Editing a nanobody against a DUF4031 protein

The target is the DUF4031 domain-containing protein from Alicyclobacillus macrosporangiidus.

Target sequence: MIYTDGIHLISSESLEELHAFAKRIGLPPRWLHNSPRHPHYDLLTAWAREAAIRAGAEVRSSRQLVEILRTCTYLRRR

Starting nanobody, numbered sequentially rather than by an antibody scheme: QVQLVESGGGLVQAGGSLRLSCAASGFTDPINFEAWYRQAPGKEREWVAAIFIIDGTTKYADSVKGRFTISRDNAKNTVYLQMNSLKPEDTAVYYCYVNTRRSYWGQGTQVTVSA

All structures and effects come from comparing predicted complexes, not from measurement.

1. Q: What does R102K do in the binder's CDR3?
A: The modelled interaction is essentially unchanged, so the starting design remains the template, the best design so far. Arg102 only grazes target Trp47 and lysine finds no steady partner, suggesting that this side chain contributes little.

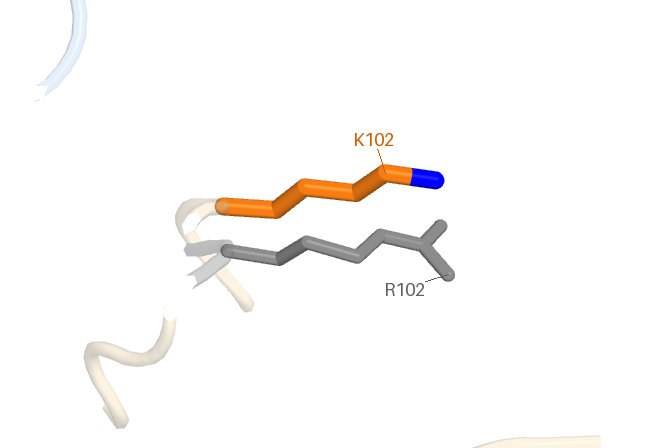
R102K, with the old side chain gray and the new one orange; target residues, blue in close-ups, are too distant to appear here. Here and below, any dashes link polar atoms that lie close in one sampled model; the text follows the consensus of the predictions, so the two can differ.

2. Q: How do N99F and S103D fare together in CDR3?
A: The pair is computed to be highly unfavorable and is dropped. In the template, Asn99 brushes target Trp47 and Ala51, and Ser103 hydrogen-bonds to target Glu50. The mutant cannot be placed reliably on the target. Phenylalanine may crowd the helix, or aspartate may repel Glu50.

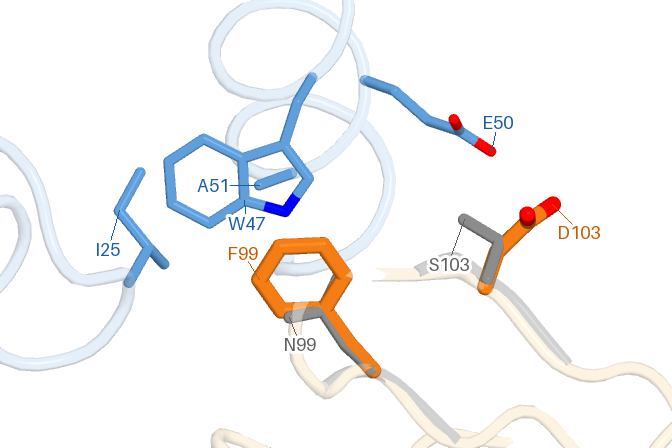
N99F and S103D overlaid on the template's pose, near target Ile25, Trp47, Glu50 and Ala51.

3. Q: What happens with N32V in CDR1 and K59E in CDR2?
A: The modelled interface deteriorates sharply, and the template stays. Asn32 lightly touches target Arg24 and Trp47, while Lys59 rests against target Phe21 and Gly56. The mutant's position is uncertain. Reversing the charge at 59 is a plausible cause, but neither edit is tested alone.

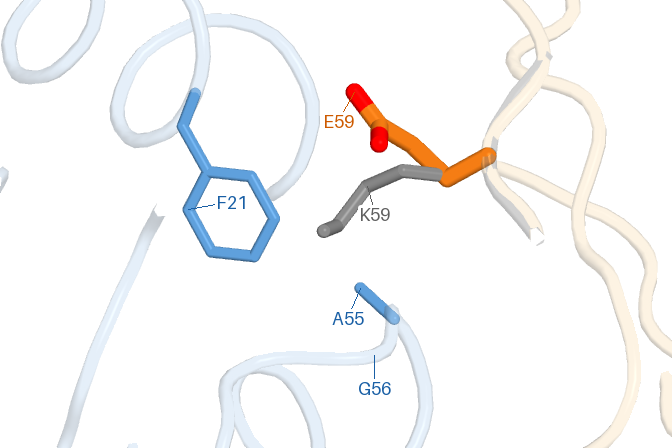
K59E overlaid on the template's pose, near target Phe21, Ala55 and Gly56.

4. Q: What is the effect of T57Y in CDR2?
A: It is predicted to improve binding greatly, and this mutant becomes the template. Thr57 both packs against and hydrogen-bonds to target Arg24, whereas tyrosine keeps only the packing. An aromatic ring can pair well with arginine's flat, charged end, which may outweigh the lost bond.

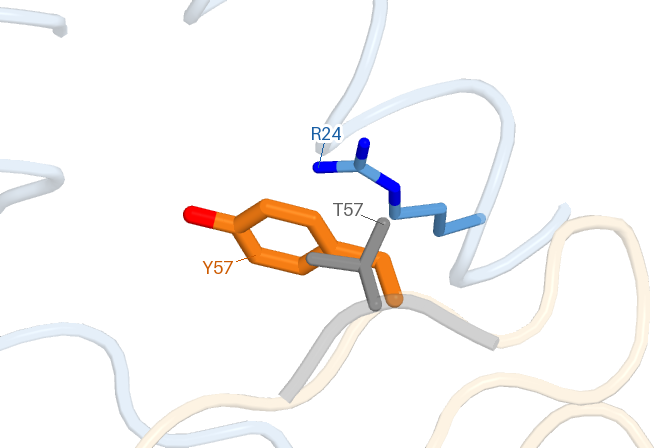
T57Y beside target Arg24.

5. Q: What does the framework edit Y97H do?
A: The modelled interaction gets weaker, so Tyr97 stays. Both rings lie against target Arg54. Histidine is smaller and less electron-rich, so it may be a poorer partner for that positive side chain.

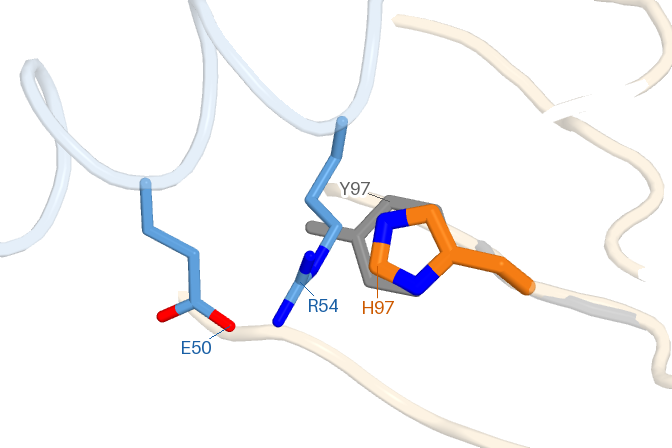
Y97H beside target Glu50 and Arg54.

6. Q: How does S103G in CDR3 fare?
A: It is computed to be about neutral and is not carried forward. The hydrogen bond from Ser103 to target Glu50 gives way to faint contact with target Trp47 and Glu50. That bond therefore appears dispensable.

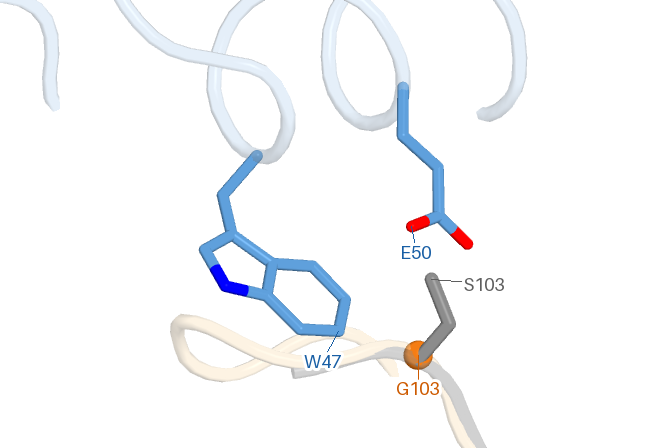
S103G beside target Trp47 and Glu50.

7. Q: What follows from F52E with K59R in CDR2?
A: The pair is expected to reduce affinity greatly and is set aside. In the template, Phe52 lies against target Arg24 and Ala55, and Lys59 against target Phe21 and Gly56. No dependable arrangement emerges for the mutant. Putting a charge in place of a packed ring seems the harsher change, though K59R may contribute.

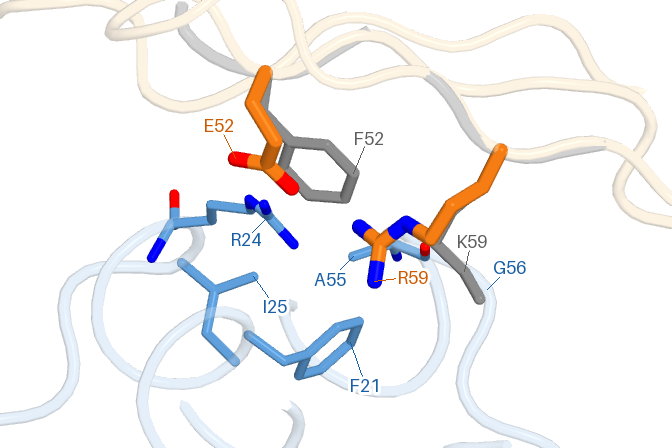
F52E and K59R overlaid on the template's pose, near target Phe21, Arg24, Ala55 and Gly56.

8. Q: What does Y57L do in CDR2?
A: The modelled interaction gets much weaker, so the template keeps Tyr57. Leucine still meets target Arg24, but binder Lys59 loses its contacts with target Phe21 and Gly56. Part of the cost may thus come from disturbing a neighbor.

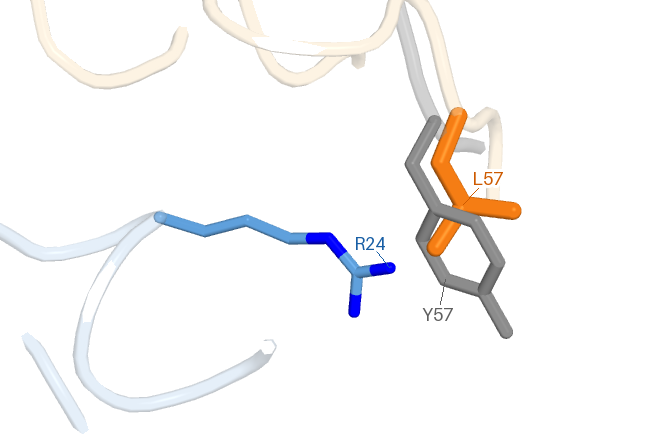
Y57L beside target Arg24.

9. Q: What about Y97K in the framework?
A: This edit is predicted to impair binding severely and is discarded. Tyr97 leans on target Arg54, while the lysine mutant has no trustworthy placement. Lysine removes the ring and brings a like charge toward the arginine, which could explain why it costs more than histidine.

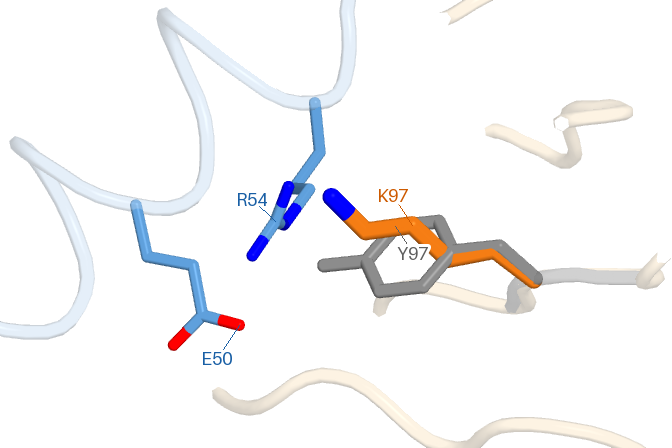
Y97K overlaid on the template's pose, near target Glu50 and Arg54.

10. Q: What is the effect of F33R in CDR1?
A: The modelled interface deteriorates greatly, and Phe33 stays. Its ring nestles among target Ile25, Ala51, Arg54 and Ala55, and with arginine the complex is poorly defined. A positive charge probably suits neither the nonpolar residues nor Arg54.

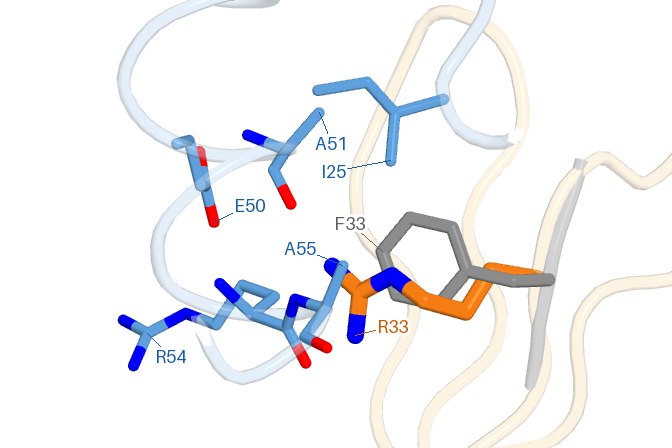
F33R overlaid on the template's pose, near target Ile25, Ala51, Arg54 and Ala55.

11. Q: How do F33W in CDR1 and S103Y in CDR3 fare?
A: Together they are computed to be very unfavorable, and neither is kept. The mutant lacks a reliable fit, so nothing can be said of what replaces the packing of Phe33 or the bond from Ser103 to target Glu50. Both new side chains are larger, and either could crowd the target helix.

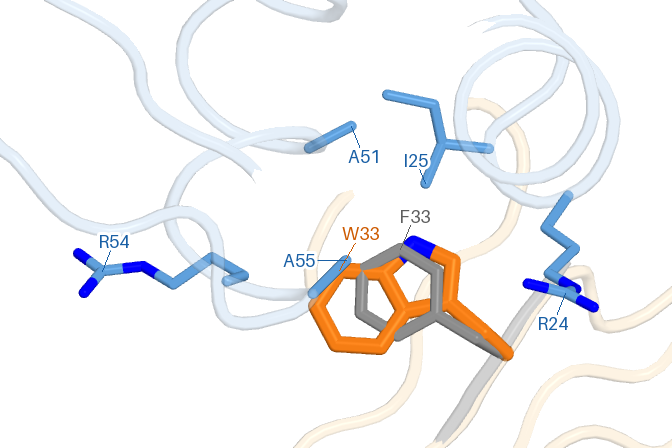
F33W overlaid on the template's pose, near target Arg24, Ile25, Ala51, Arg54 and Ala55.

12. Q: What does F33L do on its own?
A: It is expected to reduce affinity steeply, leaving the template unchanged. Phenylalanine spans target Ile25, Ala51, Arg54 and Ala55, but the leucine mutant settles into no convincing position. Being hydrophobic is apparently not enough here, and the ring's size and flatness probably matter.

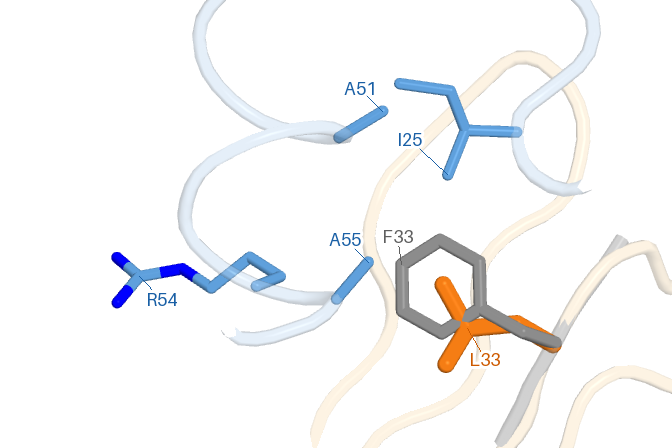
F33L overlaid on the template's pose, near target Ile25, Ala51, Arg54 and Ala55.

13. Q: What happens with I54E and Y57T in CDR2?
A: The modelled interaction gets far weaker, and both edits are dropped. Ile54 rests on target Lys23 and Arg24, and Tyr57 on the same arginine. Although glutamate might seem to suit these positive residues, the mutant's placement is unclear. Y57T undoes a large earlier gain, so the effect of I54E itself is unknown.

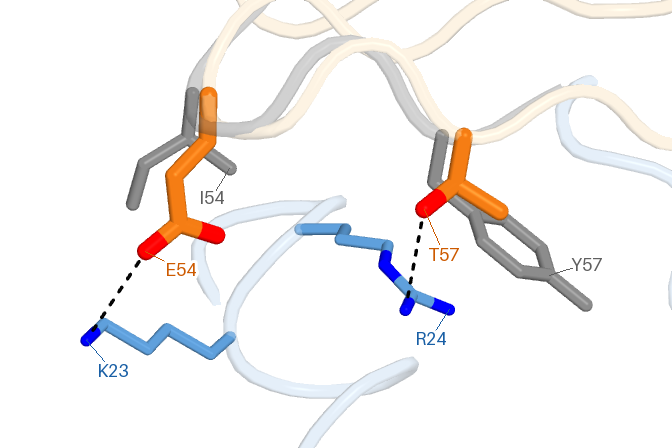
I54E and Y57T beside target Lys23 and Arg24.

14. Q: What follows from N32W in CDR1 with Y57A in CDR2?
A: The pair is expected to enhance affinity, and the mutant becomes the template. Asn32 only skims target Arg24 and Ile25, whereas tryptophan lies against target Ile25 and Gly26. Ala57 still touches Arg24. Elsewhere, binder Phe52 gains packing with target Phe21, and binder Arg101 with target Trp47. The broad indole ring and these added contacts may more than make up for the missing tyrosine.

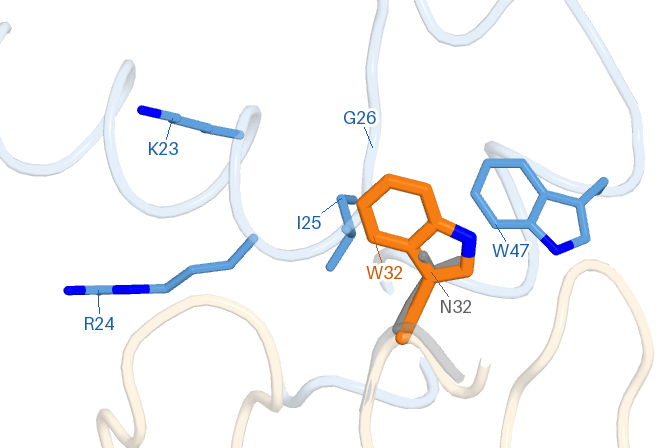
N32W beside target Lys23, Arg24, Ile25, Gly26 and Trp47.

15. Q: How do F52L in CDR2 and S103N in CDR3 fare?
A: They are predicted to impair binding heavily and are not adopted. In the template, Phe52 contacts target Phe21, Arg24 and Ala55, and Ser103 bonds to target Glu50. The mutant cannot be positioned with confidence. Since 103 tolerates glycine, the lost ring is the likelier cause, although asparagine could bring its own penalty.

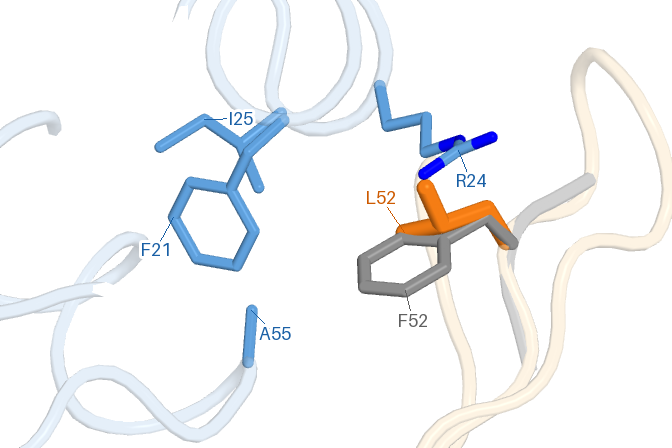
F52L overlaid on the template's pose, near target Phe21, Arg24, Ile25 and Ala55.

16. Q: What about F33I in CDR1 with F52Y in CDR2?
A: The modelled interface deteriorates severely, so both phenylalanines stay. Their rings share target Ala55 and each reaches both target helices, while the mutant yields no well-defined complex. Branched isoleucine may fit badly, or tyrosine's hydroxyl may lack room or a partner. The two effects cannot be separated.

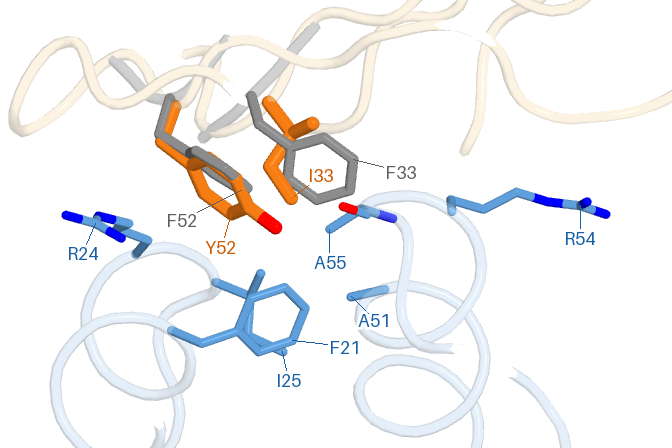
F33I and F52Y overlaid on the template's pose, near target Phe21, Arg24, Ile25, Ala51, Arg54 and Ala55.

17. Q: What does W32N do in CDR1?
A: It is computed to be unfavorable, and Trp32 stays. Packing against target Ile25 and Gly26 gives way to glancing contact with target Arg24 and Ile25. Because binder Ala57 is unchanged, this mutant isolates a predicted benefit of tryptophan, probably from the extra surface it covers.

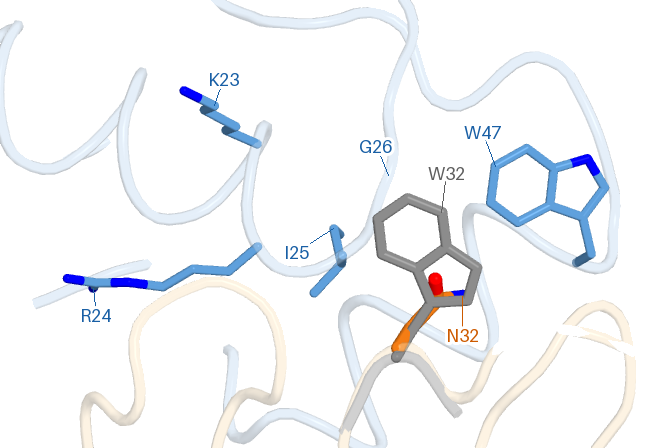
W32N beside target Lys23, Arg24, Ile25, Gly26 and Trp47.

The best design overall is mutant 14, which differs from the start by N32W and T57A. Its modelled interaction is much stronger than the starting design's, and its interface is predicted with confidence.

Final sequence: QVQLVESGGGLVQAGGSLRLSCAASGFTDPIWFEAWYRQAPGKEREWVAAIFIIDGATKYADSVKGRFTISRDNAKNTVYLQMNSLKPEDTAVYYCYVNTRRSYWGQGTQVTVSA

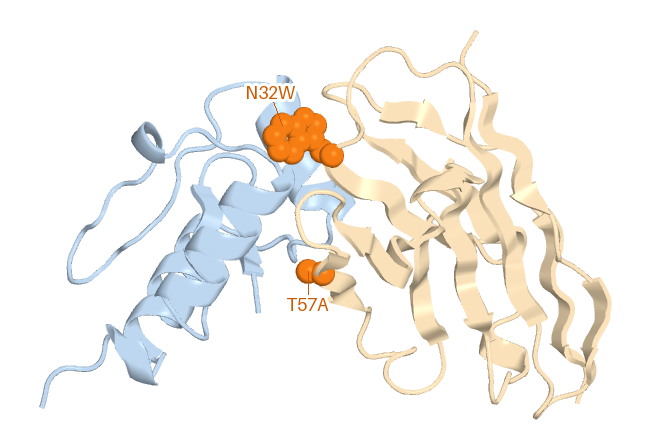
The final complex, with the target pale blue, the binder pale orange and the side chains from N32W and T57A as orange spheres.

What does this target want from a binder? The predictions favor aromatic side chains over the helical surface around target Ile25 and Ala55. Binder position 33 prefers phenylalanine, and even leucine is a poor substitute. Phe52 also looks important, though it is only changed alongside other edits. Tryptophan at 32 extends the contact to target Gly26.

Two target arginines flank this patch. Arg54 meets binder Tyr37, Tyr97 and Trp105, and its backbone hydrogen-bonds to binder Trp47. Of these, only 97 is varied, and tyrosine is favored over histidine and especially lysine. Target Arg24 meets binder Phe52, Ile54 and residue 57, and forms a salt bridge with binder Asp55. At 57, tyrosine is strongly favored over threonine or leucine, yet alanine serves alongside Trp32, so a ring is not essential there.

The predictions argue against replacing the rings at binder positions 33, 52 and 97 with charged or aliphatic side chains. With less certainty, they favor keeping binder Ile54 and Lys59. The CDR3 edits R102K and S103G make little computed difference, and on the whole well-fitted packing appears to matter more than the side-chain hydrogen bonds tested.